Designing a nanobody against a Geomicrobium nucleotidyl transferase domain protein

The target is the polymerase nucleotidyl transferase domain-containing protein from Geomicrobium sp. JCM 19037: MDDQIDDYLDRLATTLQSLLKKQLTGVYLSGSLVMDDWIPTNSDVDVMCIVDRPLKDSVKLKLVDQLAEERLVPPGLGLELVFVLEDEVLKPHSLPSYEYVLTFQRDIGVKVKEEGMDEGLLMDFTICYQSGKTLIGKPIEEVFGVVPNHG

The starting nanobody, numbered sequentially like the target, is: QVQLVESGGGSVQAGGSLRLSCAASGSIGSIYITGWYRQAPGKQRELVAAIEGDTVPVYADFVKGRFTISRDNAKNTVYLQMNSLKPEDTAVYYCKALISSEGFPGWARFYWGQGTQVTVSS

Structure prediction before any mutation:
């Protein structure tokens, strides 16, 4: 993994830990970076953040402000950061819920999604379970429940 | 294009009050977050207060209940009511907002105002 990418991921994880404190279960790298098909001109960084309770509005505001491009420049195309409750990843079901999604795209801006549901999260959970990297927090096997390989 | 314009700054005696306004104009589709920051000479810019939609505002610890942020969605304007002002509140106050020219959800960028001076005399 590129030293610039490692530095970014370390700073991201440290920032998330600082903002979330005790509610942070862990921060996990996923997507193309863990599947050996990451391309700097075509790929973003995919990160899943697991928390033990819903995010307060004050925390959401700080997340957008502290992770903005002016403070922390993501490598590649940008960052997709998804926040999910512990119970959703431990006991996955057909239509999992997310608490918050921040998509930062370099030189374009940020897109915010408030809490919702996304069946696509099942694939994200599967990738994390099989090939994910823990950036900070609890080991993947203590957090992610088993998701069927079919689907 | 999007512009943020602050107004309401000025000089007051300690214990006095000021009301700052920040009006957003241009291609405004939605405003996600609006906040006030301040910067005293030789210091780094720091958050004073911020609000996302109609949620509970966030305040810096030094505010201690003296300032109130509010917004008027019809006017795309955010206000900072500053009471019980102290000399240490002397700074340039900047409005910062996360604004999309599209509807919600859409891509948004941060914009800064030009700043308005607040001077509090002892």
């Amino acid at each position: 993994m590129d030293d610039q990418i490692d530095d970014y991921l370390d700073r991201l994880a440290t920032t998330l830990q600082s903002l979330l404190k005790k509610q942070l279960t862990g921060v996990y790298l996923s997507g193309s970076l863990v599947m050996d098909d990451w391309i700097p001109t075509n790929s973003d960084v995919d990160v899943m953040c697991i928390v033990d309770r819903p995010l307060k509005d004050s925390v959401k505001l700080k997340l957008v402000d502290q992770l903005a491009e002016e403070r922390l420049v993501p490598p590649g195309l940008g960052l997709e950061l998804v926040f999910v409750l512990e119970d959703e990843v431990l006991k996955p079901h057909s239509l999992p819920s997310y608490e918050y999604v921040l998509t930062f795209q370099r030189d374009i801006g940020v897109k915010v999604k408030e809490e919702g549901m996304d069946e696509g999260l099942l694939m994200d959970f599967t990738i994390c379970y099989q090939s994910g990297k823990t950036l900070i927090g609890k080991p993947i096997e203590e957090v992610f429940g088993v998701v069927p390989n079919h689907g | 294009q999007v512009q943020l314009v602050e107004s309401g700054g000025g000089s007051v005696q300690a214990g006095g009050s000021l009301r700052l306004s920040c009006a957003a104009s241009g291609s405004i589709g939605s405003i996600y977050i609006t906040g006030w920051y301040r910067q005293a000479p030789g210091k780094q810019r720091e958050l004073v207060a911020a609000i996302e939609g109609d949620t509970v505002p966030v305040y810096a610890d030094f505010v201690k209940g003296r300032f109130t942020i509010s917004r008027d969605n019809a006017k795309n304007t955010v206000y900072l009511q500053m009471n019980s002002l102290k000399p240490e509140d002397t700074a340039v106050y900047y409005c910062k907002a996360l604004i999309s020219s599209e509807g919600f959800p859409g891509w948004a960028r941060f914009y800064w105002g030009q700043g308005t001076q607040v001077t509090v005399s002892s």

All structures and effects described here are computed predictions of the binding interface, not measurements.

What happens when the first step changes the binder's Tyr32 to Val, Pro105 to Phe and Trp107 to Glu? The combination is predicted to be deleterious, and the starting design remains the parent, on which further edits are made. In the parent, Tyr32 lies against target Val112, Pro105 grazes it, and Trp107 in CDR3 spreads across target Thr103, Gln105 and Ile108 through Lys111. The variant has no reliable pose. A small, charged glutamate probably covers that surface poorly, though the other edits may contribute.

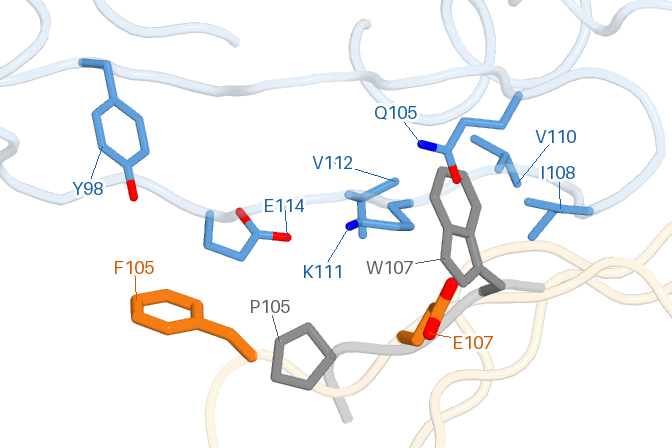
Trp107 to Glu and Pro105 to Phe near target Gln105, Ile108 and Val112, with old side chains gray, new ones orange and target residues blue. Each close-up shows one of several predicted models, with close polar atoms joined by dashes; some don't hold up in repeat predictions, and the text doesn't count them.

How does the binder fare with Glu52 to Phe, Thr55 to Tyr and Trp107 to Ile? The predicted effect is deleterious. In the parent's CDR2, Glu52 sits near target Glu114 and Thr55 meets target Asp57. The variant cannot be placed with confidence. Isoleucine is hydrophobic but lacks tryptophan's broad face, which may matter, although the CDR2 edits could also be responsible.

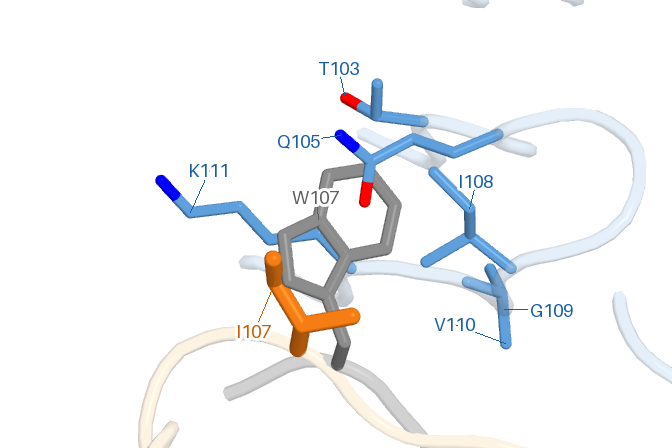
Trp107 to Ile beside target Thr103, Gln105 and Ile108 through Lys111.

What does Glu52 to Gln do alone? It is predicted to be beneficial, and the variant becomes the parent. Glutamate puts a negative charge close to target Glu114, whereas the similarly sized, neutral glutamine forms a hydrogen bond with it. Relief of charge repulsion is a likely reason for the gain.

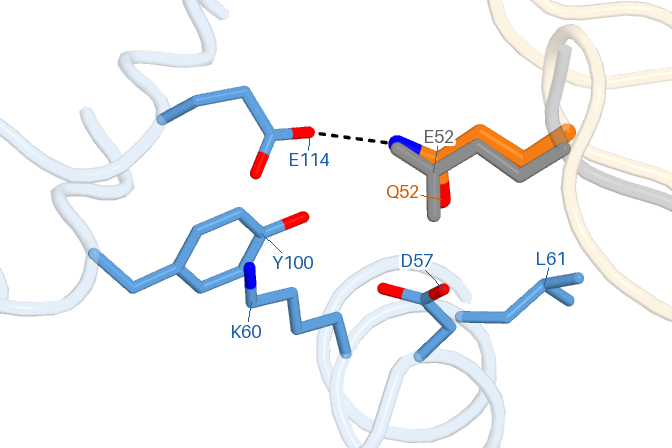
Glu52 to Gln with target Asp57, Leu61 and Glu114.

What about Arg109 to Gly in CDR3? This edit is predicted to be strongly deleterious. Arg109 hydrogen-bonds to the backbone of target Asp107 and Ile108 and rests against Ile108, while the glycine variant yields no dependable pose. Glycine removes the side chain and adds flexibility, either of which could loosen the loop's hold.

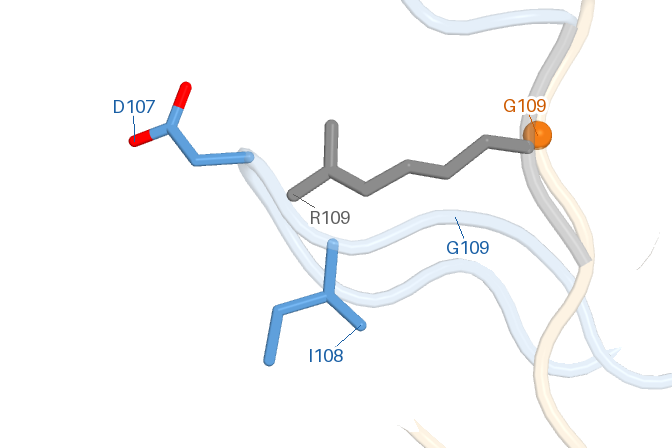
Arg109 to Gly beside target Asp107, Ile108 and Gly109.

What follows from Thr34 to Met, Glu102 to Arg, Gly103 to Asp and Phe104 to Tyr? Together they are predicted to be beneficial and are carried forward. Phe104 only brushes target Val112, whereas Tyr104 settles against target Ile108. The other edited positions make no lasting contact before or after. Hydrogen bonds from binder Gln52 to target Glu114 and from binder Trp112 to target Glu70 disappear, so the contacts only partly explain the gain.

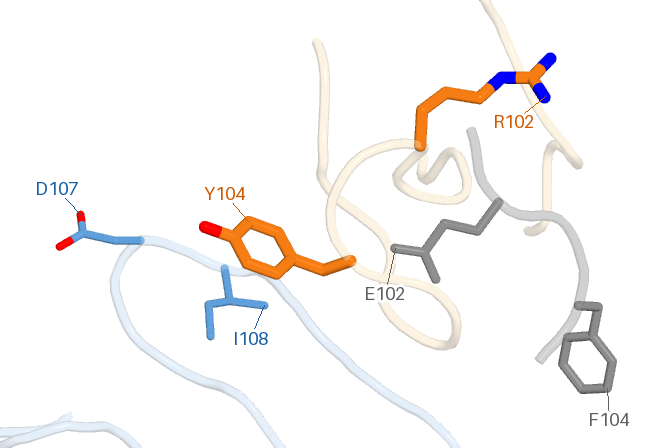
Phe104 to Tyr and Glu102 to Arg near target Asp107 and Ile108, with the old binder laid onto the new pose.

How do Tyr104 to Val, Trp107 to Tyr and Ala108 to Leu affect CDR3? The prediction is strongly deleterious. Val104 hardly reaches target Ile108. Tyr107 hydrogen-bonds to target Gln105 but loses tryptophan's contacts with Thr103, Gly109 and Val110. Leu108 keeps the backbone hydrogen bond to target Val110 and adds packing there, while binder Tyr32 gains contacts with target Tyr100, Val112 and Glu114. These additions apparently cannot offset the reduced aromatic coverage.

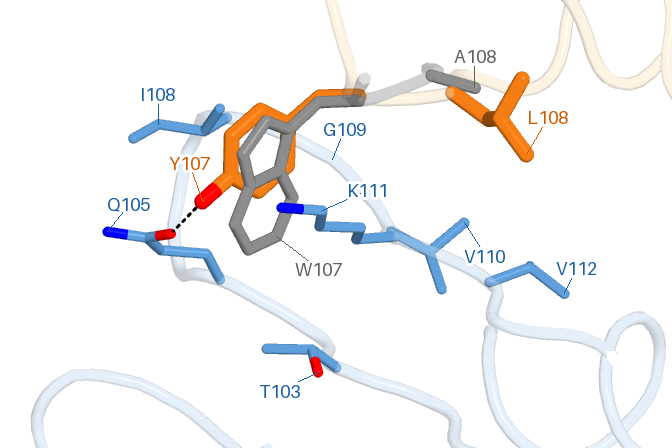
Trp107 to Tyr and Ala108 to Leu beside target Gln105, Ile108 and Val110.

What is the effect of Val58 to Phe in CDR2? It is predicted to be deleterious. Valine sits against Ser58 in the target's helix, but phenylalanine only skims it, and binder Tyr37 loses its packing with target Asp65. The ring may be too bulky to let this face seat closely.

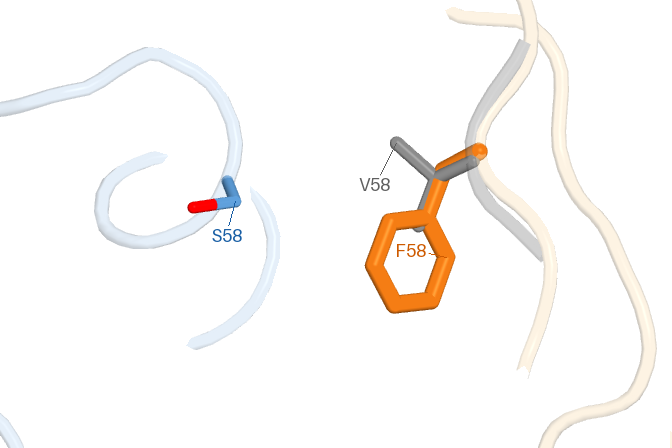
Val58 to Phe beside target Ser58, with the old binder laid onto the new pose.

What comes of Tyr32 to Leu in CDR1 with Asp54 to Pro in CDR2? This pair is predicted to be beneficial and joins the parent. Neither position touches the target consistently, before or after, but binder Lys96 gains a hydrogen bond to the backbone of target Asp65. The effect may be indirect, perhaps through loop shape.

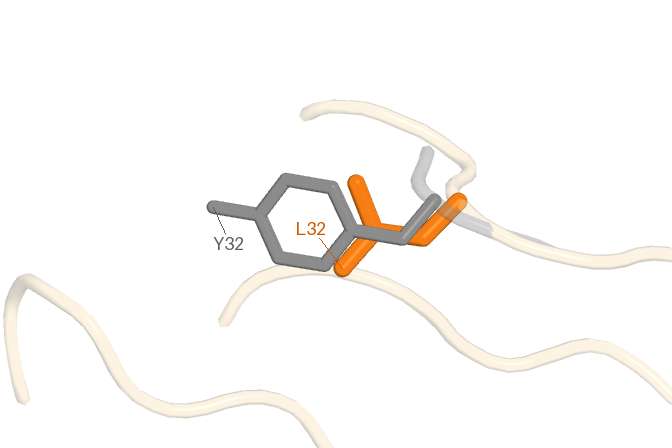
Tyr32 to Leu, with no target residue close enough to be drawn.

Where do Val58 to Asn, Ala108 to Leu and Arg109 to Tyr lead? A strongly deleterious effect is predicted, with no trustworthy pose. In the parent, Val58 contacts target Ser58, Leu61 and Lys62, Ala108 pairs with the backbone of target Val110, and Arg109 bonds to the backbone of target Asp107 and Ile108. Given the glycine result, losing arginine is a plausible cause, though it is not isolated here.

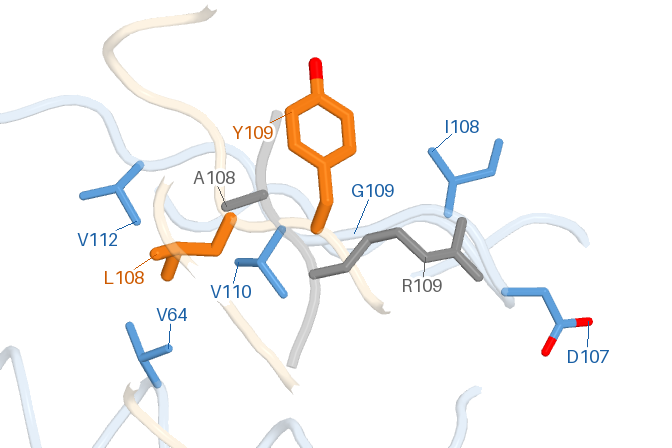
Ala108 to Leu and Arg109 to Tyr near target Asp107, Ile108 and Val110.

What if the step combines Ile33 to Leu, Val56 to Ile, Lys96 to Arg and Tyr104 to Thr? The set is predicted to be deleterious. Leu33 keeps target Leu61 but loses Val64, Ile56 loses target Ser58 and only grazes Asp57, and Thr104 leaves target Ile108. Arg96 retains the salt bridge to target Asp65 and exchanges Glu69 for Glu70, but drops the backbone hydrogen bond. Binder Tyr37 and Val58 also shed contacts, suggesting a generally looser fit.

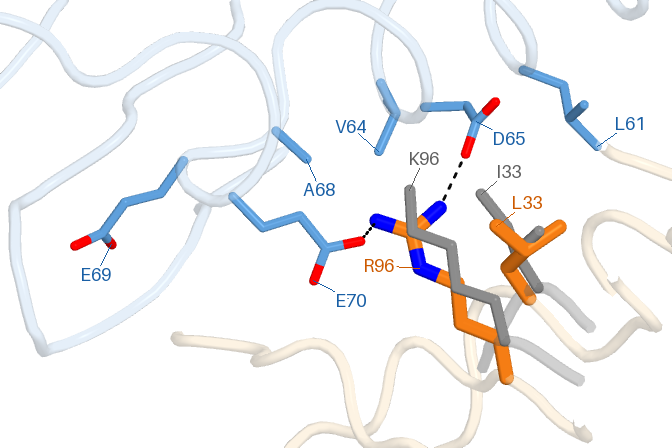
Lys96 to Arg and Ile33 to Leu with target Leu61, Val64, Asp65 and Glu70.

How does CDR2 respond to Ile51 to Asn and Val56 to Tyr? These edits are predicted to be deleterious. Ile51's faint contact with target Leu61 vanishes, as does Val56's packing against target Asp57 and Ser58. Compact valine seems to fit the helix better than a long aromatic side chain, though polar Asn51 could also disturb the loop.

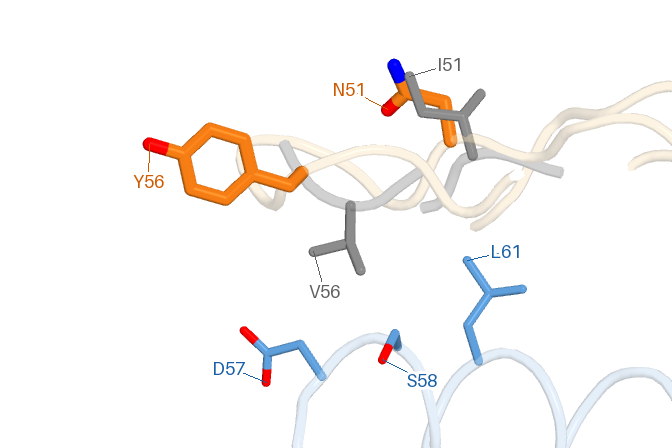
Val56 to Tyr and Ile51 to Asn near target Asp57, Ser58 and Leu61.

What about Ala50 to Met, Val56 to His, Leu98 to Met and Phe110 to Val? The predicted result is deleterious. Met50 extends beyond target Leu61 to Lys62 and Asp65, and Met98 adds target Val64 to its contact with Val110. However, His56 leaves target Asp57 and Ser58, and Val110 of the binder only brushes target Ala68, where phenylalanine covers Val64, Asp65 and Ala68. Those losses probably outweigh the methionines' reach.

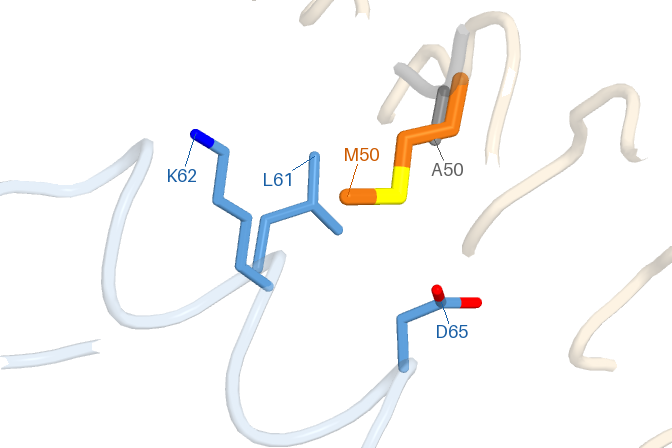
Ala50 to Met beside target Leu61, Lys62 and Asp65.

What happens with Val56 to Ile, Gly106 to Ala, Trp107 to Leu and Arg109 to Phe? This step is predicted to be strongly deleterious, and no convincing pose emerges. In the parent, Val56 meets the target helix and Gly106 skims target Val110 and Lys111. The likelier trouble is removing both Trp107's broad ring and Arg109's hydrogen-bonding group from around target Ile108.

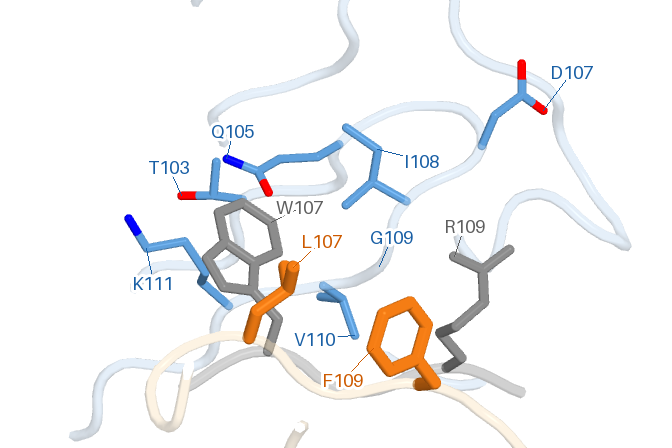
Trp107 to Leu and Arg109 to Phe with target Gln105 and Asp107 through Lys111.

How do Gln52 to Leu, Gly106 to Leu and Phe110 to Trp fare? They are predicted to be beneficial and enter the parent. Leu52 keeps glutamine's contact with target Leu61 and adds Asp57. Trp110 gives up target Ala68 but stays against Val64 and Asp65, and hydrogen-bonds to the Val64 backbone, which phenylalanine's ring cannot do. Leu106, like glycine, only grazes target Val110 and Lys111.

Elsewhere, binder Leu32, Leu47 and Val58 gain target Val112, Leu61 and Asp57, respectively, while Tyr37, Val58 and Lys96 each give up a contact. Better nonpolar coverage and the new hydrogen bond may together explain the gain.

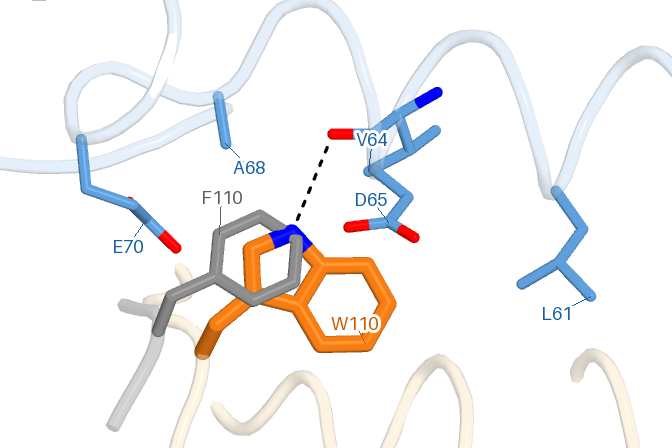
Phe110 to Trp with target Val64, Asp65 and Ala68.

What results from Leu32 to Tyr, Ile33 to Leu, Val56 to Glu and Leu98 to Tyr? The combination is predicted to be strongly deleterious, leaving the pose uncertain. In the parent these residues meet target Val112, Leu61 and Val64, Asp57, and Val110, respectively. Glu56 could repel target Asp57, and the tyrosines could crowd their sites, but no edit can be singled out.

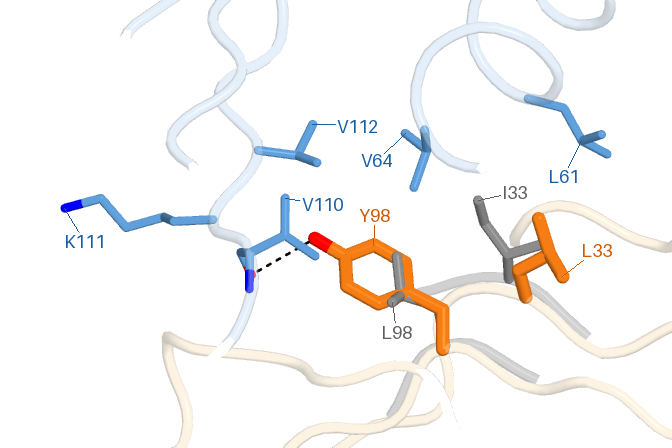
Leu98 to Tyr and Ile33 to Leu near target Leu61, Val64 and Val110.

What does a step with Pro57 to Lys, Leu106 to Gly and Trp110 to Phe do? Its predicted effect is strongly deleterious. Binder position 57 makes no stable contact either way, and position 106 stays marginal. Phe110 regains target Ala68 but loses the hydrogen bond to the Val64 backbone, and binder Leu32 loses target Val112. This supports a role for Trp110 without isolating it.

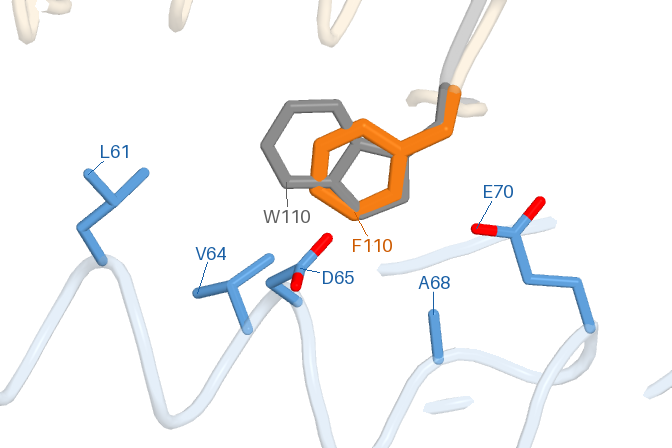
Trp110 to Phe with target Val64, Asp65 and Ala68.

The best design is therefore the parent produced by Gln52 to Leu, Gly106 to Leu and Phe110 to Trp. It also carries Leu32, Met34, Pro54, Arg102, Asp103 and Tyr104. It is predicted to be far better than the start, with moderate confidence in its interface.

Its sequence is: QVQLVESGGGSVQAGGSLRLSCAASGSIGSILIMGWYRQAPGKQRELVAAILGPTVPVYADFVKGRFTISRDNAKNTVYLQMNSLKPEDTAVYYCKALISSRDYPLWARWYWGQGTQVTVSS

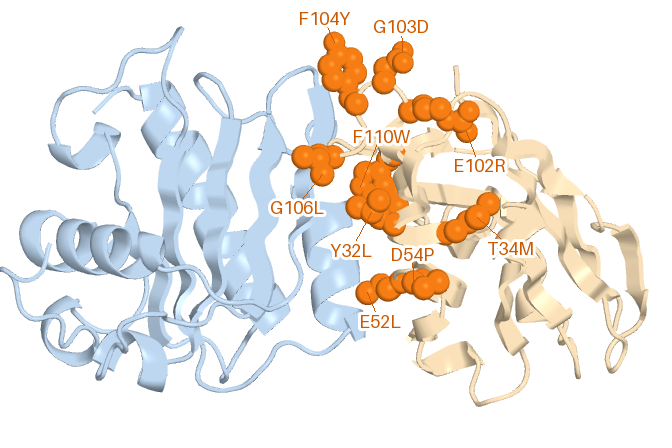
The whole final complex, with the target pale blue, the binder pale orange and side chains that differ from the start as orange spheres.

What does this target want from a binder? Along the target's surface from Thr103 to Val112, the predictions favor a broad tryptophan at binder position 107, backbone pairing through Ala108, and Arg109 bonding to the target backbone, flanked by Leu32 and Leu98. On the target helix from Asp57 to Asp65, they favor aliphatic side chains at Ile33, Leu47, Ala50, Leu52, Val56 and Val58, with Trp110 supplying both packing and a hydrogen bond. Binder Tyr37 and positively charged Lys96 complement target Asp65.

The predictions disfavor a negative charge at binder position 52, a bulky ring at 58 and glycine at 109. Every variant that replaces Trp107 or Val56 also fares worse, although always alongside other edits.